Biochemist: The target is the receiver domain of a response regulator from Tepidiphilus.

Target sequence: MAKKVLVVDGDENIVIALDFLLRRAGYEVAVARDGEEALSLTDSFAPDLILLETVLPKMDGFELCRRLRQDPRHAGRKILFLTARGREIDRAKGLALGADGYLTKPFSTRELLEHMERLLAPGAA

Starting binder, a 93-residue minibinder: SPDSYLTVDEIEELLSKMFKKAGDKQIKKYKEKGKSEEEKKKLQEEAITSVKAEAEFLIDLIFGQPEDPEEKKRIQKIIERKAKKFEKRLKAQ

Predicted complex (target, then binder):
Amino acid sequence: MAKKVLVVDGDENIVIALDFLLRRAGYEVAVARDGEEALSLTDSFAPDLILLETVLPKMDGFELCRRLRQDPRHAGRKILFLTARGREIDRAKGLALGADGYLTKPFSTRELLEHMERLLAPGAA
Amino acid sequence: SPDSYLTVDEIEELLSKMFKKAGDKQIKKYKEKGKSEEEKKKLQEEAITSVKAEAEFLIDLIFGQPEDPEEKKRIQKIIERKAKKFEKRLKAQ
């Protein structure tokens, strides 16, 4: 069965590009444009991996990550930040909140897909 | 660039999706509001400028800085060609 990826980004063009790339790589994809939509889709779509921008309407990505980690239904899902915020303090914050990885834009498609495969591999902890 | 998973042809396909979606959105705007011909022309020019800038930004932001000036030229040429088709589509409305 194809792994499920939820893309959370408020930028329509980023979402179009990621949706294209990930479906072509064999993933099942859902999209959320804000943090509230992302919480709803995490329940209904049940993603294996969440690609998460930090700057979002309604609820920022750091707060979303914190909420997901605090909810036993979702605490085990893989979370990879994919964001324009490239400062070391932002990266440290995301990882401290429990994200499984942090990638900054721009990134290569190779880098993203390889990171996702590592996170989704059986036995990944 | 040897580090990209997407070929120039695949980037072109992605750009086609972006321009199509932007065009659908703009045509919907024309239908939802009673606008003068001058207002339509202004919105049309703004939409063309905006989608070109977004395409360039997306290519730089997502795919990074390879470097090869010839590859950059090919991608820019694709963007210009798509923008020309986009403009023609909007003018047909």

What does the site look like?

Structural biologist: A target helix presents hydrophobic Ile14, Ile16, Ala17, Phe20 and Leu21 between polar Glu12 and Asn13 at one end and Arg24 at the other. Beside it lie the Lys105 to Ser108 loop and a helix bearing Thr109 and Arg110. The binder meets this surface with two helices and its N-terminal loop. Every structure and binding effect here is computed, not measured.

Biochemist: What happens with S4D+L58F?

Structural biologist: Predicted binding is essentially unchanged, so the starting binder remains the working design. In the binder's loop, Ser4 grazes target Thr109, whereas Asp4 lies against Arg110. On its second helix, Phe58 keeps leucine's contacts with target Asn13 and Ile14 but loses Ala17, so the larger ring brings no evident benefit.

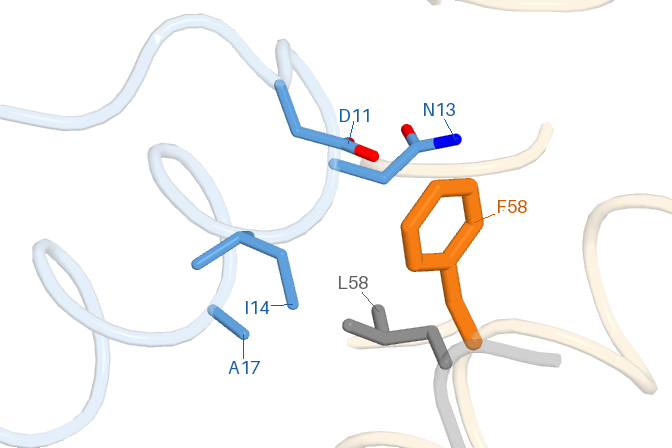
L58F beside target Asp11, Asn13, Ile14 and Ala17, with the old side chain gray, the new one orange and target residues blue. In every panel, a dashed line is a polar contact in that particular model; only those that persist from model to model count as bonds in the text.

Biochemist: And E13A+L61I?

Structural biologist: That pair weakens predicted binding and leaves the pose uncertain. Glu13, on the binder's first helix, rests against target Phe20, and Leu61, on the second, against Ile14 and Lys105. Alanine shortens one side chain and isoleucine reshapes the other, so either could be responsible.

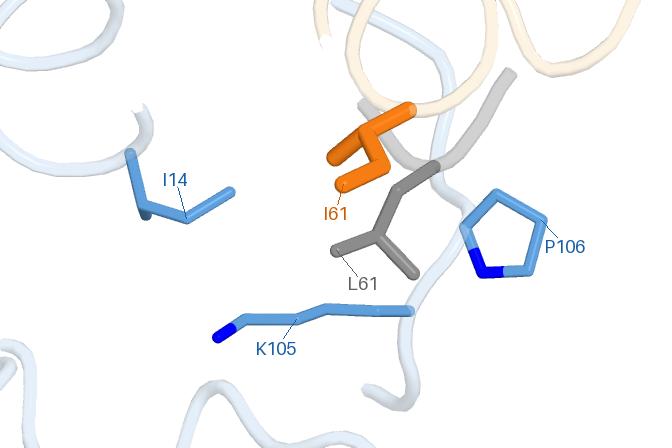
L61I with target Ile14, Lys105 and Pro106.

Biochemist: How about D3Q+L6N, both in the loop?

Structural biologist: Binding is predicted to be weaker, with no reliable placement of the binder. Its Asp3 only brushes target Ser108 and Arg110, while Leu6 makes a hydrophobic contact with Leu21. Polar asparagine seems a poor substitute there, though losing aspartate's charge could also matter.

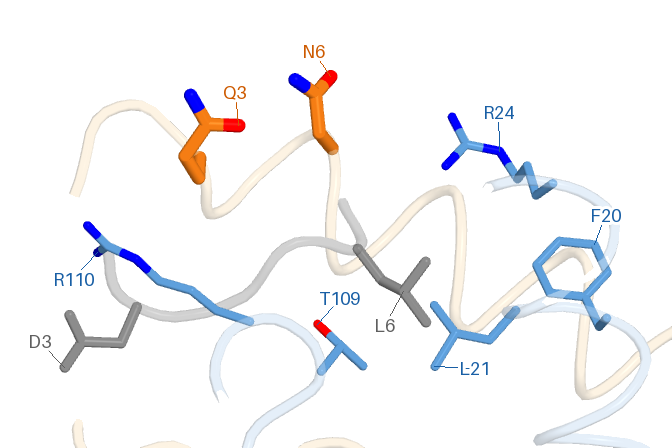
D3Q+L6N laid onto the earlier design's pose, with target Phe20, Leu21, Arg24, Thr109 and Arg110.

Biochemist: What does E54F+I62V do on the second helix?

Structural biologist: It makes predicted binding weaker, and the new contacts cannot be trusted. In the working design, Glu54 hydrogen-bonds to target Asn13 and Ile62 sits against Phe107. Phenylalanine cannot supply that hydrogen bond, and valine has less reach than isoleucine.

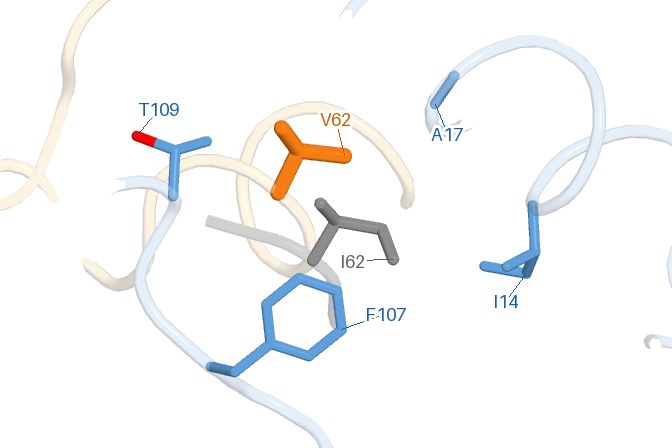
I62V with target Ile14, Ala17, Phe107 and Thr109.

Biochemist: K17E+D60R reverses two charges. What follows?

Structural biologist: Predicted binding stays about level, and neither is kept. Binder Lys17 leans on target Phe20, while Glu17 only skims Phe20 and Ile16. Position 60 hardly reaches target Pro106 with either side chain, and binder Leu6 picks up Phe20. These charges appear peripheral.

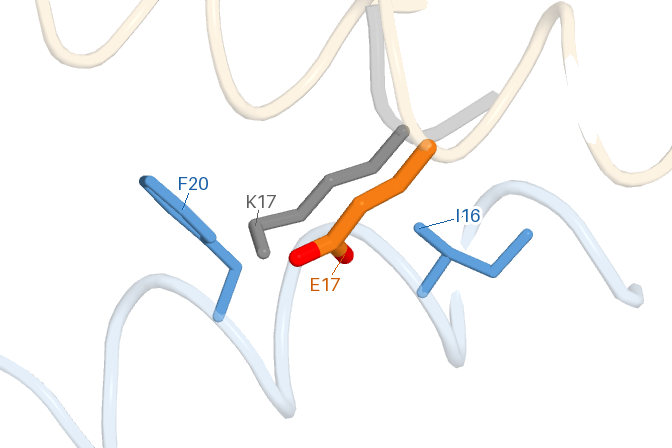
K17E near target Ile16 and Phe20.

Biochemist: And L6E+L61E?

Structural biologist: Weaker binding is the prediction, without a dependable pose. Binder Leu6 covers target Leu21, and Leu61 covers Ile14 and Lys105. Burying a carboxylate against hydrophobic side chains costs hydration, which may outweigh any attraction to the lysine.

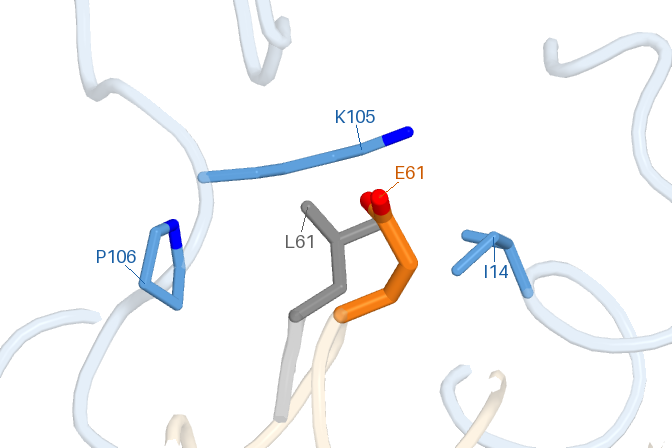
L61E with target Ile14, Lys105 and Pro106.

Biochemist: What about I62V+F63K?

Structural biologist: There is little change in predicted binding, so the working design stands. Binder Val62 trades isoleucine's contact with target Phe107 for Leu21 and a backbone hydrogen bond to Thr109. Lys63, like the phenylalanine, stays at the fringe near Thr109. The binder's Lys25 salt bridge to Glu12 and Leu58 contact with Ile14 disappear. Since valine is tolerated here, E54F looks the likelier problem in the earlier pair.

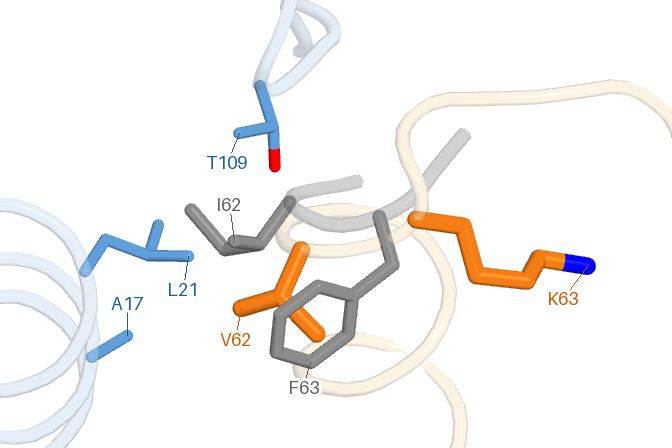
I62V+F63K with the old binder laid onto the new pose, showing target Ala17, Leu21 and Thr109.

Biochemist: How does K25L+V51Q fare?

Structural biologist: Predicted binding is stronger, and this becomes the working design. On the second helix, Val51 has no steady partner, whereas Gln51 hydrogen-bonds to target Asn13, amide to amide. On the first, Leu25 gives up lysine's salt bridge and only grazes target Glu12. Binder Leu6, Met18 and Phe63 gain target Phe20, Ile16 and Leu21, respectively, while Tyr5 loses Arg110 and Leu61 loses Ile14. The new hydrogen bond is a plausible cause, but neither substitution appears alone.

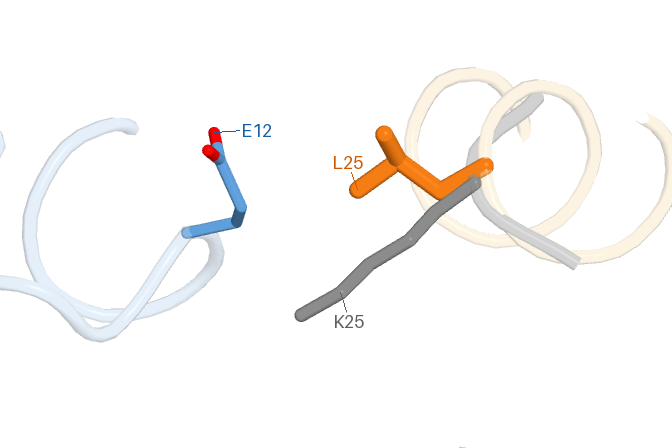
K25L near target Glu12, with the old binder laid onto the new pose.

Biochemist: From there, what does L6N+E13A give?

Structural biologist: Much weaker predicted binding, and no settled pose. Binder Leu6 and Glu13 both lie against target Phe20 in the working design. Making one polar and truncating the other probably strips cover from that ring on two sides.

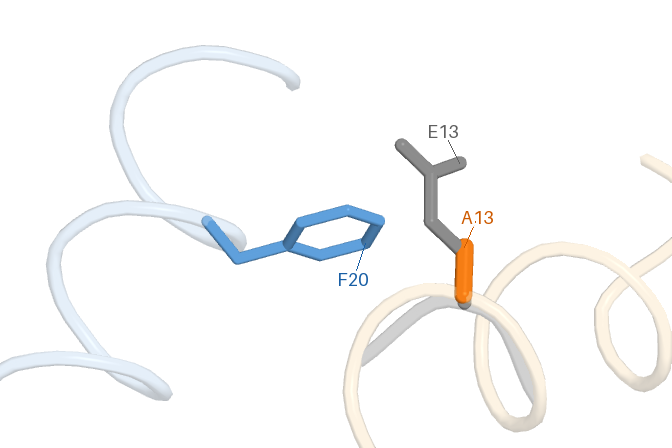
E13A laid onto the earlier design's pose, beside target Phe20.

Biochemist: And L61T+I62V?

Structural biologist: The prediction for binding hardly moves, and the pair is not adopted. Binder Thr61 retains leucine's contact with target Pro106. Val62 retains Phe107, though not the backbone hydrogen bond that Ile62 now makes with Thr109. Threonine is branched like isoleucine, so branching alone is unlikely to explain the E13A+L61I result.

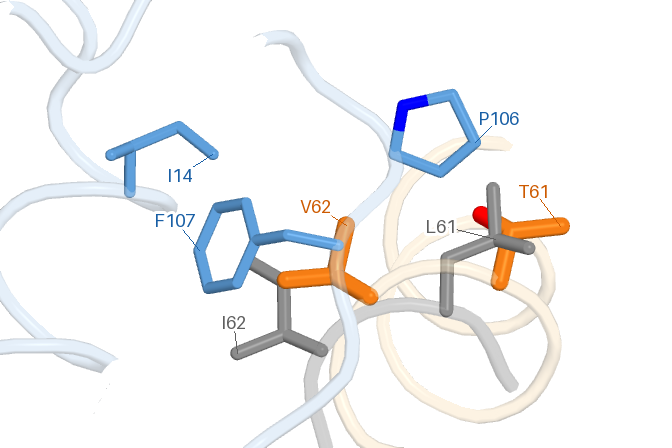
L61T+I62V with target Ile14, Pro106 and Phe107.

Biochemist: What comes of S4I+L58A?

Structural biologist: Binding is predicted to be stronger, so both enter the working design. Where binder Ser4 just brushes target Thr109, Ile4 settles against Leu21 and Leu113, a suitably hydrophobic pair. Ala58 keeps target Asn13 but loses Ile14. Binder Ser1 gains a hydrogen bond to Glu114 and Tyr5 a backbone one to Arg24, while Glu10 leaves Arg24 and binder Glu13 and Lys17 leave Phe20. Better anchoring of the loop may be the reason, though the smaller alanine could also help the binder reseat.

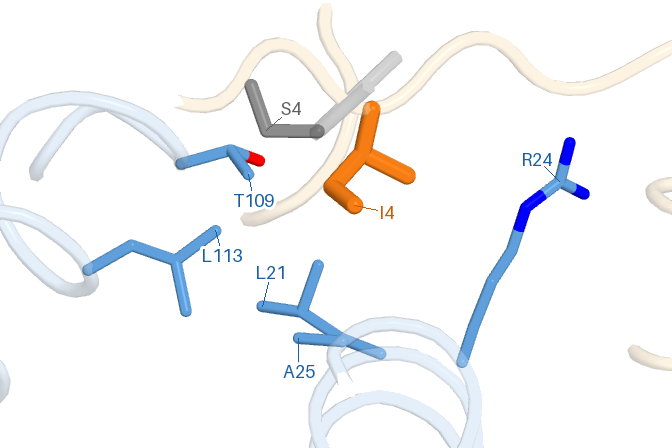
S4I with target Leu21, Arg24, Ala25, Thr109 and Leu113.

Biochemist: What about M18S+L25K on the first helix?

Structural biologist: Predicted binding becomes far weaker, and the binder's placement is doubtful. Its Met18 spans target Asn13, Ile16 and Ala17, and Leu25 now rests against Glu12. Serine is too short to fill methionine's space. Because the starting binder docks with Lys25, I suspect the serine more.

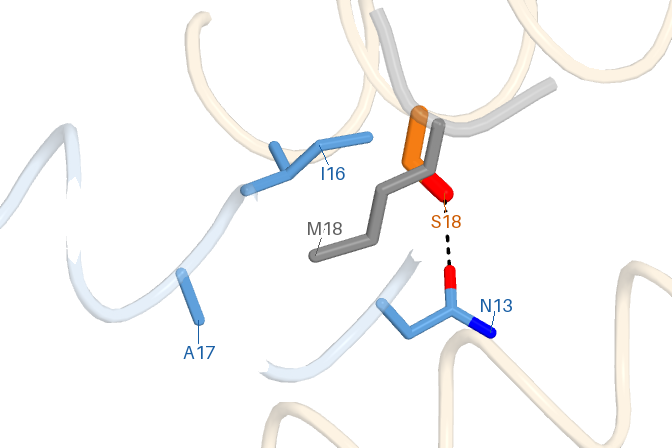
M18S with target Asn13, Ile16 and Ala17.

Biochemist: And the more conservative M18L+Q51N?

Structural biologist: Far weaker binding is predicted here too, with no trustworthy pose. Leucine is shorter and more branched than binder Met18, so it may fit poorly over target Asn13, Ile16 and Ala17. Asparagine is one carbon shorter than Gln51 and may miss the hydrogen bond to Asn13.

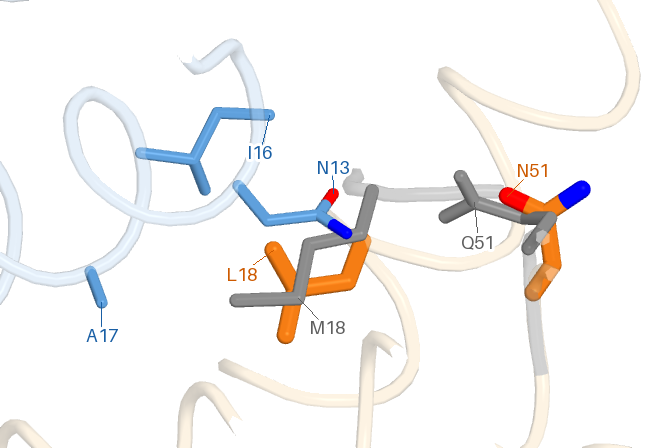
M18L+Q51N with target Asn13, Ile16 and Ala17.

Biochemist: How does M18Q+F63Y turn out?

Structural biologist: Weaker, in predicted binding. Binder Gln18 still touches target Asn13 and Ile16 and hydrogen-bonds to the Asn13 backbone, but loses Ala17. Tyr63 gives up phenylalanine's light contacts with target Ala17, Leu21 and Thr109. Binder Glu10 and Glu13 regain Arg24 and Phe20, while Ser1 loses its hydrogen bond. Both substitutions add polarity near hydrophobic surface, which may be the cost.

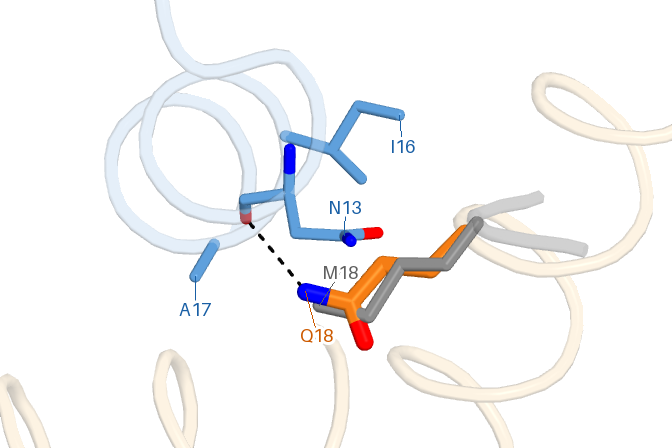
M18Q with target Asn13, Ile16 and Ala17.

Biochemist: What about P2N+E54Q?

Structural biologist: Predicted binding is much the same, and the working design stays. Binder Pro2 lies against target Leu113 and Glu117, whereas Asn2 only grazes Arg110, and Ser1 lets go of Glu114. Position 54 now just brushes target Asn13 as either residue. The tip of the loop and the charge at 54 both look dispensable.

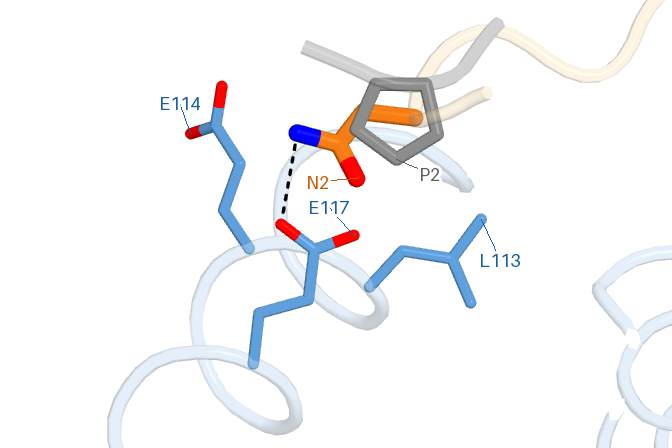
P2N with target Leu113, Glu114 and Glu117.

Biochemist: And M18F+L61M?

Structural biologist: It yields weaker predicted binding. Binder Phe18 touches the same target residues as methionine, and Met61 adds Ile14 to leucine's Lys105 and Pro106. Binder Ile4 gains a backbone hydrogen bond to Thr109, and Glu10 and Glu13 regain Arg24 and Phe20. However, Gln51 loses its hydrogen bond to Asn13, and Ser1 loses Glu114. Perhaps the rigid ring disturbs the fit around Asn13, but the contacts do not settle it.

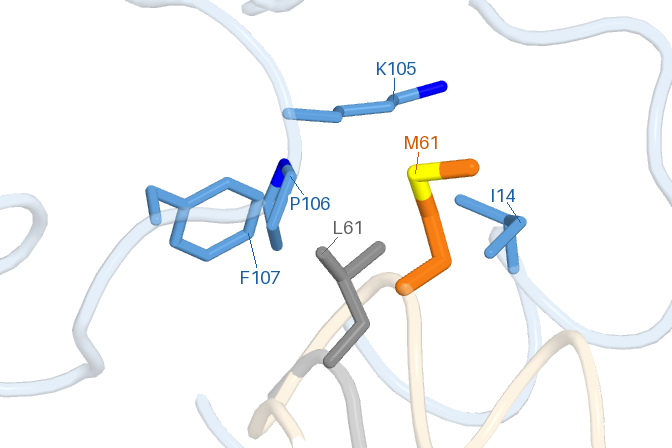
L61M with target Ile14, Lys105, Pro106 and Phe107.

Biochemist: What does K21R+E56L do?

Structural biologist: It strengthens predicted binding and becomes the working design. Binder Lys21 lies against target Glu12 and Ile16, by now without its original salt bridge. Arg21 keeps those contacts and pairs with Glu12, although it too sits near the like charge of target Arg33. Position 56 has no steady target contact before or after. Binder Phe63 gains Ala17, while Ser1 loses Glu114 and Tyr5 its hydrogen bond to Arg24. Arginine's broad charged group is the visible explanation, but Leu56 could act through the binder's fold.

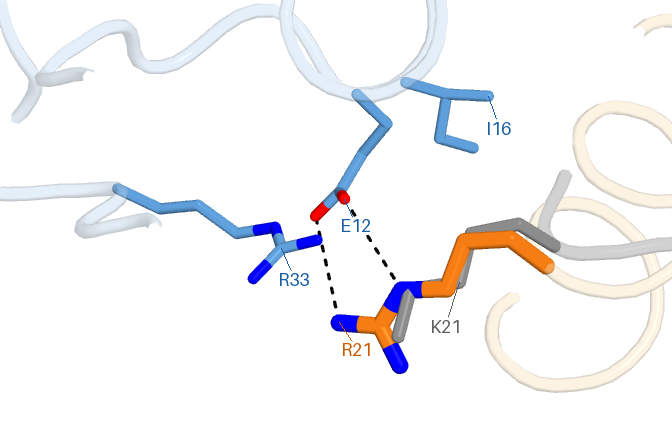
K21R with target Glu12, Ile16 and Arg33.

Biochemist: How about E54V+A55L?

Structural biologist: Predicted binding is much weaker, and no pose is convincing. Binder Glu54 and Ala55 only skirt target Asn13, so lost contacts explain little. Hydrophobic bulk may crowd that polar residue, and valine is also a poor helix former.

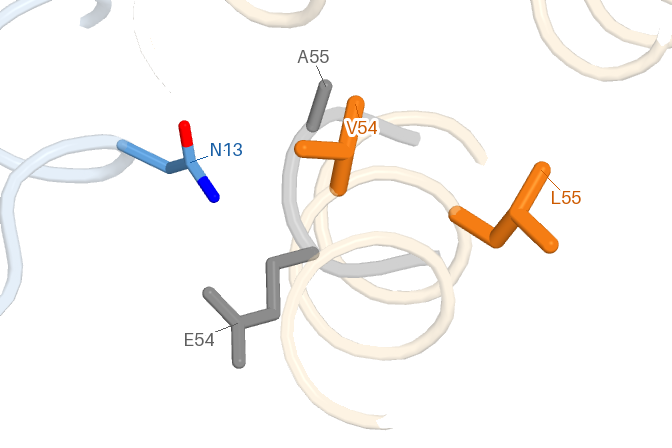
E54V+A55L beside target Asn13.

Biochemist: And Q51W+L61Y?

Structural biologist: The prediction is for far weaker binding, again with an uncertain pose. Tryptophan replaces the binder amide that hydrogen-bonds to target Asn13, and tyrosine replaces a leucine nestled among Ile14, Lys105 and Pro106. Either ring may be too large for its place.

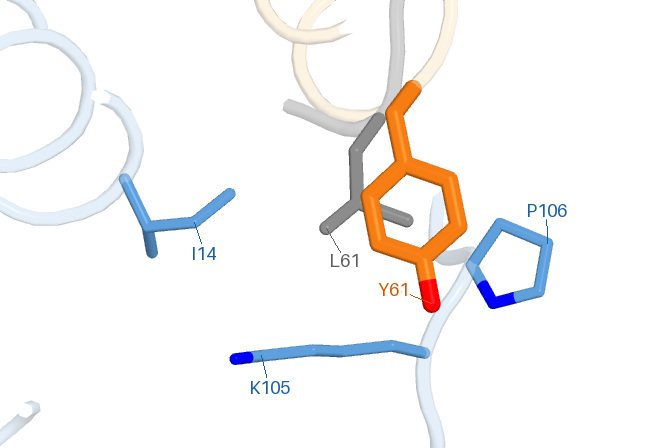
L61Y with target Ile14, Lys105 and Pro106.

Biochemist: Which design is best overall?

Structural biologist: The one carrying S4I+K21R+K25L+V51Q+E56L+L58A. Its predicted binding is far stronger than the starting binder's, and its interface is modelled with confidence.

Final sequence: SPDIYLTVDEIEELLSKMFKRAGDLQIKKYKEKGKSEEEKKKLQEEAITSQKAEALFAIDLIFGQPEDPEEKKRIQKIIERKAKKFEKRLKAQ

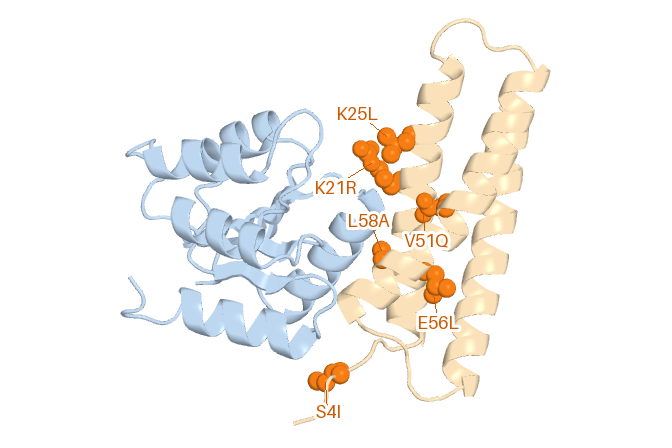
The final complex, with the target pale blue, the binder pale orange and side chains that differ from the start as orange spheres.

Biochemist: So what does this target want from a binder?

Structural biologist: The predictions favor hydrophobic cover along the target helix, with polar partners at its ends. Binder Leu6, Glu10, Glu13 and Leu14 surround target Phe20, and Glu10 forms a salt bridge with Arg24. Flexible Met18 spans Asn13, Ile16 and Ala17, and every design replacing it is predicted to bind more weakly. At the other end, Gln51 hydrogen-bonds to Asn13, while Arg21 pairs with Glu12 and Leu25 rests beside it.

On the binder's second helix, modest side chains suffice: Ala58 by target Asn13 and Ile14, Leu61 by Ile14, Lys105 and Pro106, and Ile62 by Ala17, Leu18 and Phe107. Threonine at 61 and valine at 62 are tolerated. Phe63 meets Ala17 and Leu21, though it is not indispensable. Ile4 arrives with a predicted gain, but is not a steady contact in the final model.

The predictions argue against polar residues at binder position 6, alanine at 13, a shorter or much bulkier residue in place of Gln51, hydrophobic bulk at 54 and 55, and glutamate or tyrosine at 61. All substitutions come in pairs, so each single-position preference remains an inference.